# Side-chain replacements in a minibinder for a Synechocystis DUF4352 protein

A loop tyrosine, offering both an aromatic ring and a hydroxyl group, marks this site on our target, the DUF4352 domain-containing protein from Synechocystis.

Target sequence: MTSPISGENQGVIMRVDDIVQDGRRLQLSVNLQNNSAEEVEFLYSFLEVRDQDNNLLSSFADSLPPSLPGDRQVYNGTIELFGPLPDSVRSVSIRLASYPDEKVKLQIDAIPIP

Starting minibinder, 85 residues: NEEEELERAVEEIKEEVEVDDEEAIEEYVREGVSEDEAREALEAALKGLETRIRDLIIIAKHLGPPYKDAVELLESLLEEVIARQ

The predicted pose of the binder on its target:
Amino acid sequence: MTSPISGENQGVIMRVDDIVQDGRRLQLSVNLQNNSAEEVEFLYSFLEVRDQDNNLLSSFADSLPPSLPGDRQVYNGTIELFGPLPDSVRSVSIRLASYPDEKVKLQIDAIPIP
Amino acid sequence: NEEEELERAVEEIKEEVEVDDEEAIEEYVREGVSEDEAREALEAALKGLETRIRDLIIIAKHLGPPYKDAVELLESLLEEVIARQ
């Protein structure tokens, strides 16, 4: 039995569906779901991916909506690293906060890197 | 403040978009990578630029009507960056 890799805050859920490592390239398949009644906006250039030692890794999100409707629908996308994954990385965390006031703070810790 | 940060970021975006693909590739190659590696770096850079522009559009729309021209400029730059991918 595997535990889900997810984070939830204020009715907004981010899940990691798949962890793909191709050579030194890392891609996380993720999804977002907003079970609240209010639309939530995210600024993906402020997405943080950090390793187990809290070092910031250059990353980007793709295909995730910046305006996440309160419609309970699942929106799929990816989080990828810009450069090669350093050999020292054993796990990563994701942090993403809503705009403008960070009322919704999504955090997923200890995502295992095989 | 957020208005000053937006205005500075818009100018940075304009400068980055003005660098065309061939110019960017030549600079990467001059730094010692292969042409194939330079093309991959450009692809990553354009994706990063797209993300920043989309964020700035959200910020500019949030700040309201004084920034309507900034929204229009950013949308035009976004179209260009998408087309180069």

That tyrosine is the target's Tyr99. The binder reaches it with Glu2 on helix 1, while helix 3 runs from the target's Phe82 and Phe60, past Ser45, to Tyr99 itself. All structures and outcomes here are computed predictions, so experiments might show something different.

## Round 1: p.Asp55Leu

True or false: p.Asp55Leu is predicted to bind less tightly than the starting design.

Result: True, far less tightly.

On helix 3, the binder's Asp55 rests against the target's Leu43 and hydrogen-bonds to the Tyr44 and Ser45 backbone and the Ser45 hydroxyl. Leucine's side chain cannot make those bonds, which may explain why no reliable binding pose emerges.

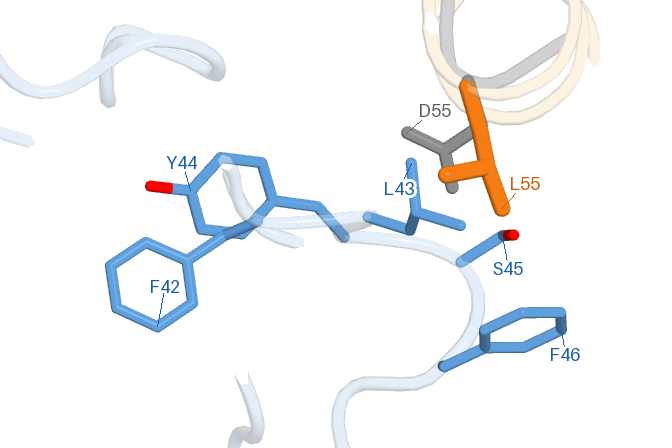
The p.Asp55Leu variant laid onto the earlier pose, with the old side chain gray, the new one orange, and target residues, including Tyr44 and Ser45, blue. Each close-up shows one of several predicted models, with close polar atoms joined by dashes; the description keeps to bonds found in a majority of the models.

## Round 2: p.Asp55Asn

If we introduce p.Asp55Asn, should we expect the binder to improve?

Result: No, expect a decline.

Asparagine keeps aspartate's shape but loses the charge and trades an accepting oxygen for a hydrogen-bond donor. The complex becomes uncertain, suggesting that the target's backbone at Tyr44 and Ser45 prefers a carboxylate.

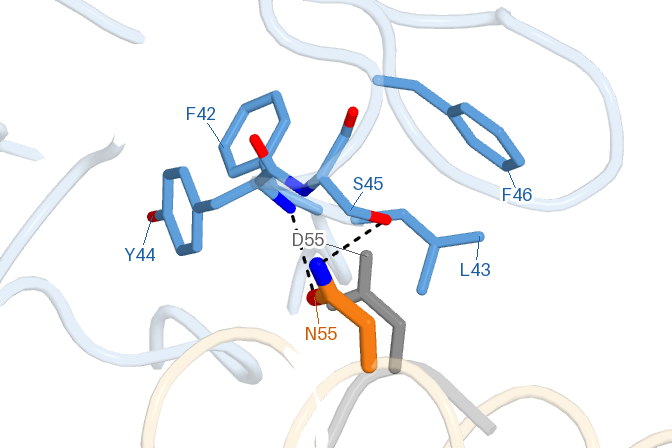
The p.Asp55Asn replacement beside target Leu43, Tyr44 and Ser45.

## Round 3: p.Glu2Val

What does p.Glu2Val do to predicted affinity?

Result: It lowers it.

The binder's Glu2 touches target Tyr99 and hydrogen-bonds to it. Short, nonpolar valine probably gives up that link, though the variant cannot be placed with confidence.

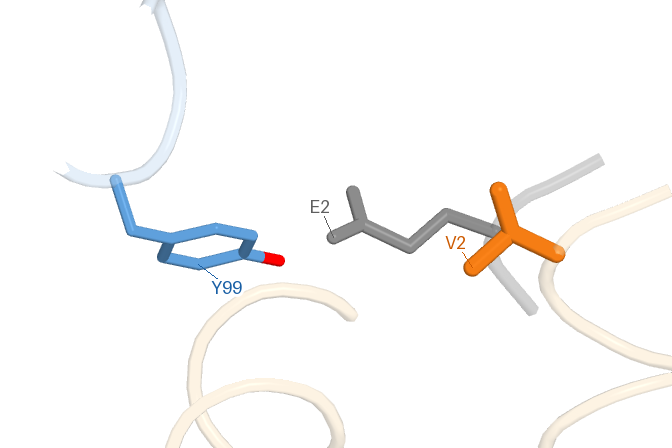
The p.Glu2Val replacement with target Tyr99.

## Round 4: p.Ile58Tyr

We need a binder at least as good as the best design so far. Does p.Ile58Tyr clear that bar?

Result: No, it is predicted to fall short.

On helix 3, the binder's Ile58 nestles among target Leu43, Pro66 and Tyr99. Tyrosine may be too bulky for that space, but there is no dependable structure to check.

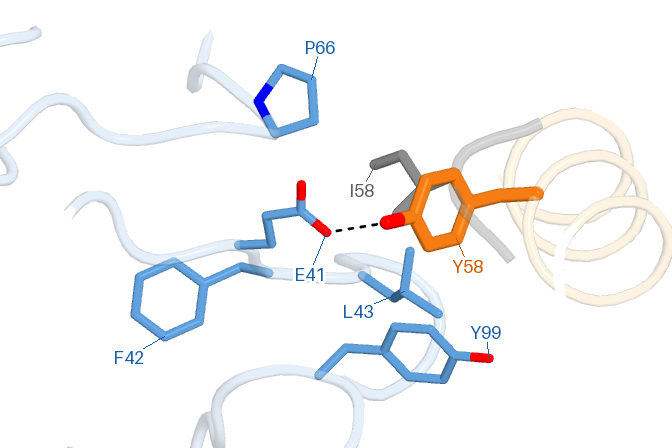
The p.Ile58Tyr replacement among target Leu43, Pro66 and Tyr99.

## Round 5: p.Asp55Tyr

True or false: p.Asp55Tyr weakens modelled binding relative to the best design so far.

Result: True, by a wide margin.

No convincing arrangement is found. Tyrosine has a hydroxyl, but its long ring probably holds it too far out to reproduce aspartate's bonds to target Tyr44 and Ser45.

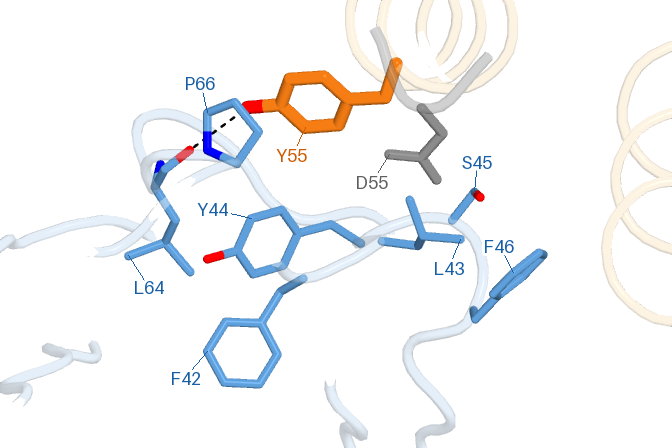
The p.Asp55Tyr replacement near target Tyr44, Ser45 and Pro66.

## Round 6: p.His62Arg

Should we expect an improvement from p.His62Arg?

Result: No, expect no meaningful change.

At this helix 3 position, arginine lies against target Tyr99 and Pro100 as histidine does, so either seems able to cover that loop. The binder's Ile58 also gains contact with target Glu41, without evident benefit. Histidine stays.

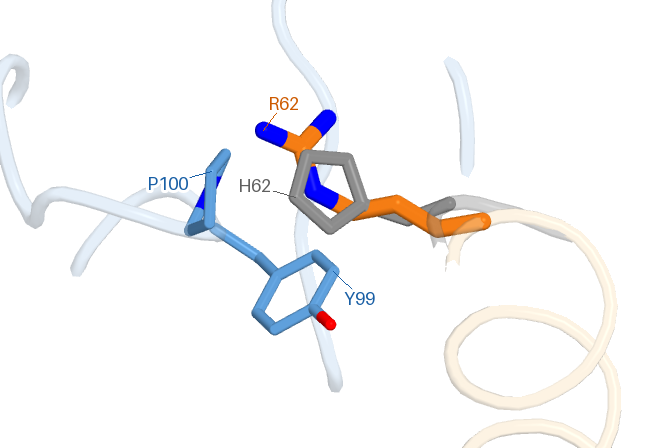
The p.His62Arg replacement beside target Tyr99 and Pro100.

## Round 7: p.Arg52Lys

What does p.Arg52Lys do to computed affinity?

Result: Nothing meaningful; it holds steady.

The binder's Arg52, on helix 3, only grazes target Ser45, and lysine makes no lasting contact. With the positive charge preserved, there seems little to gain or lose. Arginine stays.

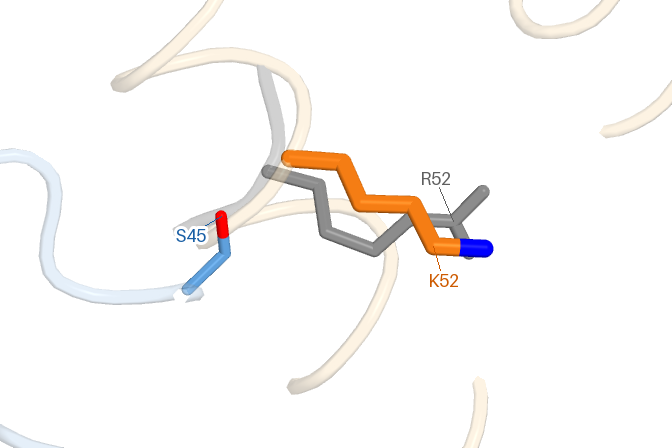
The p.Arg52Lys replacement with target Ser45.

## Round 8: p.Ile58Trp

Does p.Ile58Trp at least match the best design so far?

Result: No, its predicted binding is weaker.

Isoleucine's fit against target Leu43, Pro66 and Tyr99 gives way to an uncertain pose. Tryptophan and tyrosine both do worse here, which suggests limited room for rings.

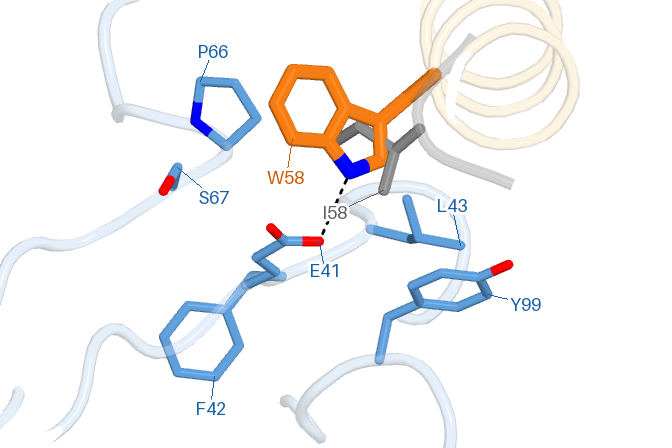
The p.Ile58Trp replacement among target Leu43, Pro66 and Tyr99.

## Round 9: p.Ile59Tyr

True or false: p.Ile59Tyr is expected to bind less tightly than the best design so far.

Result: True, expected binding is weaker.

The binder's Ile59, also on helix 3, presses against target Leu43 and Tyr99. A longer side chain with a polar tip may disrupt that packing, although the variant's placement is unresolved.

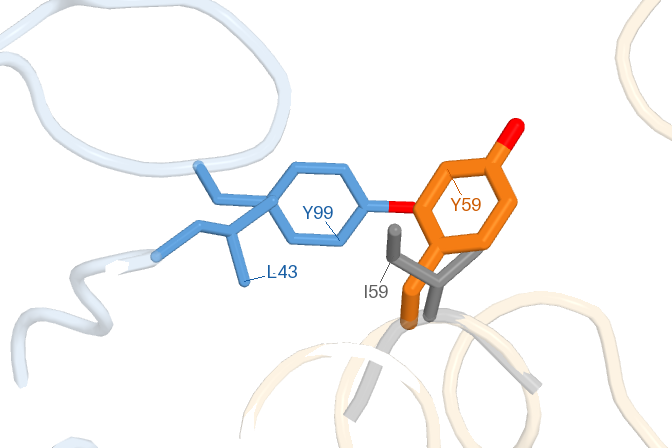
The p.Ile59Tyr variant laid onto the earlier pose, with target Leu43 and Tyr99.

## Round 10: p.Thr51Asn

If we introduce p.Thr51Asn, should we expect a better binder?

Result: Yes, improvement is expected.

On helix 3, the binder's Thr51 touches target Tyr44 and Ser45. Asparagine keeps the Ser45 contact, loses Tyr44 and hydrogen-bonds to the backbone of target Ala61. Its amide plausibly helps by tying the helix to that strand. This replacement carries forward.

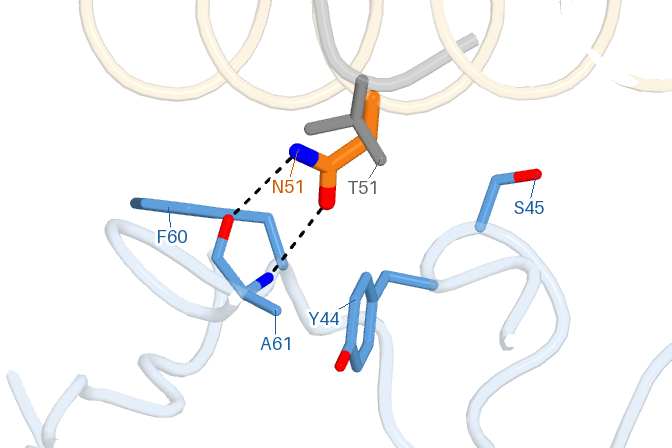
The p.Thr51Asn replacement with target Tyr44, Ser45, Phe60 and Ala61.

## Round 11: p.Asp55Leu

What does p.Asp55Leu do to predicted affinity now that the binder carries Asn51?

Result: It lowers it sharply.

Again no trustworthy complex emerges. The added bond to target Ala61 apparently cannot make up for losing aspartate's bonds to Tyr44 and Ser45.

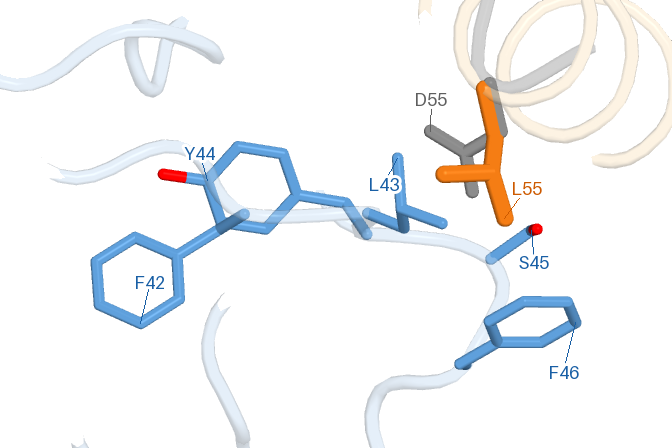
The p.Asp55Leu variant laid onto the earlier pose, near target Tyr44 and Ser45.

## Round 12: p.Glu43Tyr

The bar is the best design so far. Does p.Glu43Tyr clear it?

Result: Yes, and it is predicted to surpass it.

The binder's Glu43, on helix 3, has no consistent partner on the target, whereas tyrosine leans against target Arg25. An aromatic face suits arginine's flat, charged end, which may explain the gain. The tyrosine is kept alongside Asn51.

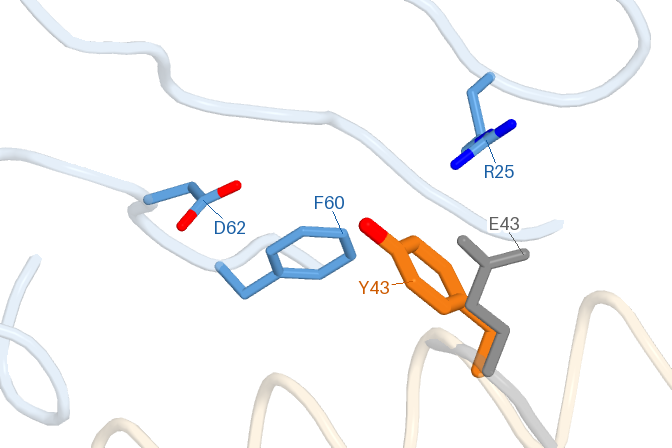
The p.Glu43Tyr replacement with target Arg25, Phe60 and Asp62.

## Round 13: p.Asp55Trp

True or false: p.Asp55Trp loosens predicted binding compared with the best design so far.

Result: True, and greatly.

The binder finds no well-defined position. Tryptophan likely both forfeits aspartate's hydrogen bonds and crowds target Tyr44 and Ser45.

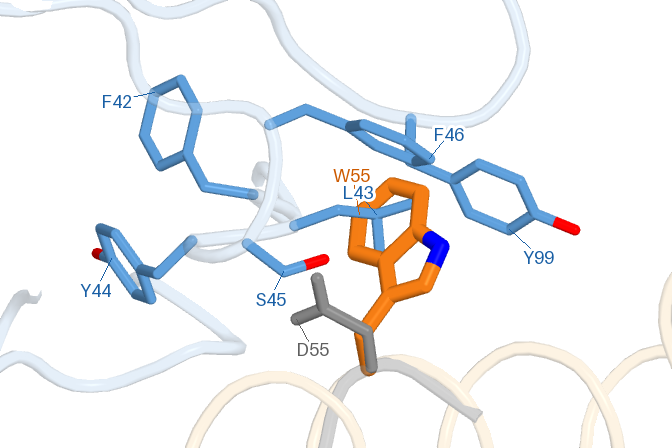
The p.Asp55Trp variant laid onto the earlier pose, near target Tyr44, Ser45 and Tyr99.

## Round 14: p.Ile59Trp

Would we expect p.Ile59Trp to improve the binder?

Result: No, expect a steep decline.

As with tyrosine here, the modelled complex is unreliable. The space isoleucine fills beside target Leu43 and Tyr99 seems too tight for a large ring.

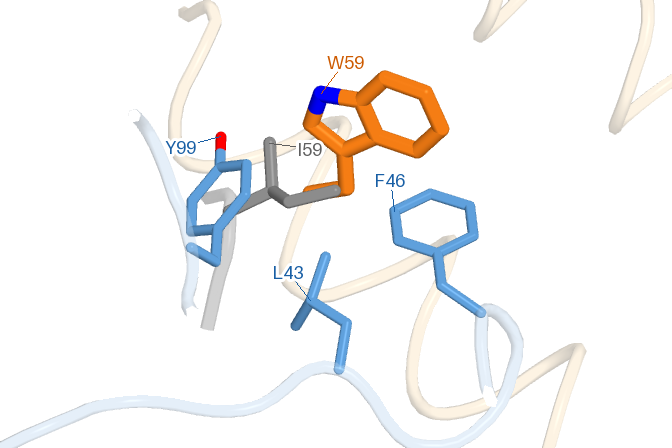
The p.Ile59Trp replacement beside target Leu43, Phe46 and Tyr99.

## Round 15: p.Gly48Val

What does p.Gly48Val do to modelled affinity?

Result: It raises it substantially.

The binder's Gly48, on helix 3, hardly reaches target Phe60. Valine contacts both Phe60 and Phe82, probably filling a hydrophobic gap. Replacing flexible glycine may also steady the helix. Valine joins the best design so far.

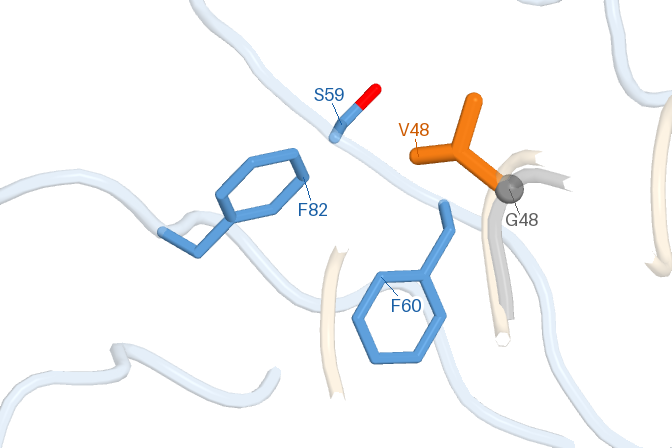
The p.Gly48Val replacement with target Phe60 and Phe82.

## Round 16: p.Val48Arg

Is p.Val48Arg at least as good as the best design so far?

Result: No, its predicted binding falls short.

Arginine still touches target Phe60 and hydrogen-bonds to Ser58, but loses Phe82. Elsewhere, binder Glu40 and Ala41 pick up target Phe82, binder Asn51 meets target Tyr44, and binder Ile58 leaves target Glu41. The new contacts apparently cannot offset putting a charge where compact hydrophobic packing was. Valine stays.

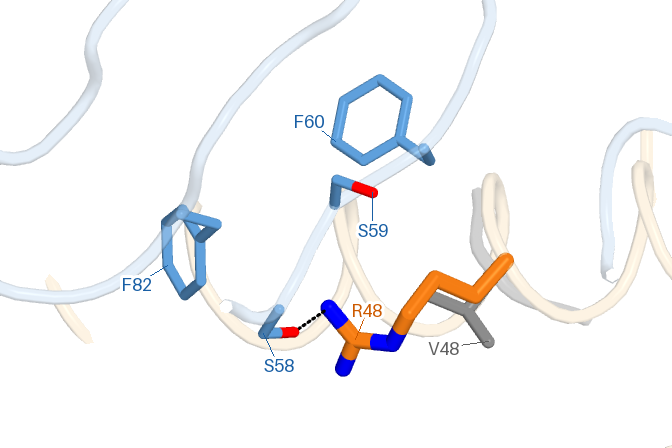
The p.Val48Arg replacement with target Ser58, Phe60 and Phe82.

## The overall best: p.Glu43Tyr + p.Gly48Val + p.Thr51Asn

This design is predicted to bind far better than the start, with a confidently modelled interface.

Final sequence: NEEEELERAVEEIKEEVEVDDEEAIEEYVREGVSEDEAREALYAALKVLENRIRDLIIIAKHLGPPYKDAVELLESLLEEVIARQ

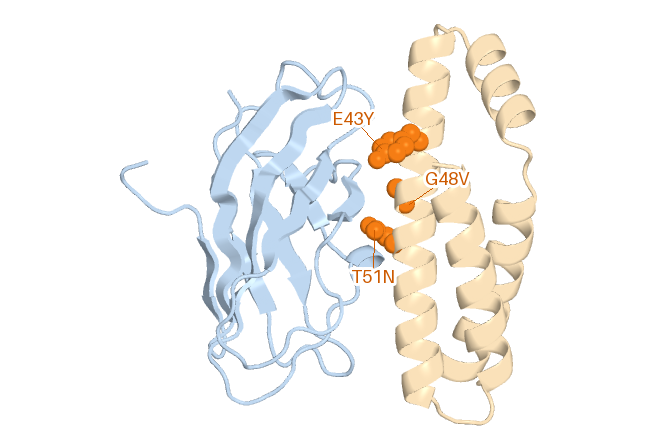
The whole final complex, target pale blue and binder pale orange, with the side chains of p.Glu43Tyr + p.Gly48Val + p.Thr51Asn as orange spheres.

## What this target wants

The predictions favor a helix with a polar center and hydrophobic packing on either side. In the center, binder Asp55 bonds to target Tyr44 and Ser45, and binder Asn51 reaches the target's Ala61 backbone.

On one side, they favor compact, nonpolar Val48 against target Phe60 and Phe82, and aromatic Tyr43 against target Arg25. Binder Lys47 forms a salt bridge with target Asp62, though its contribution is untested. On the other side, binder Ile58 and Ile59 cover target Leu43 and Tyr99, with binder Glu2 hydrogen-bonding to that tyrosine. Binder positions 52 and 62 tolerate the basic replacements tried.

In the binder, the predictions argue against replacing Asp55, even with asparagine, and against large rings at 58 or 59, valine at 2, and glycine or arginine at 48.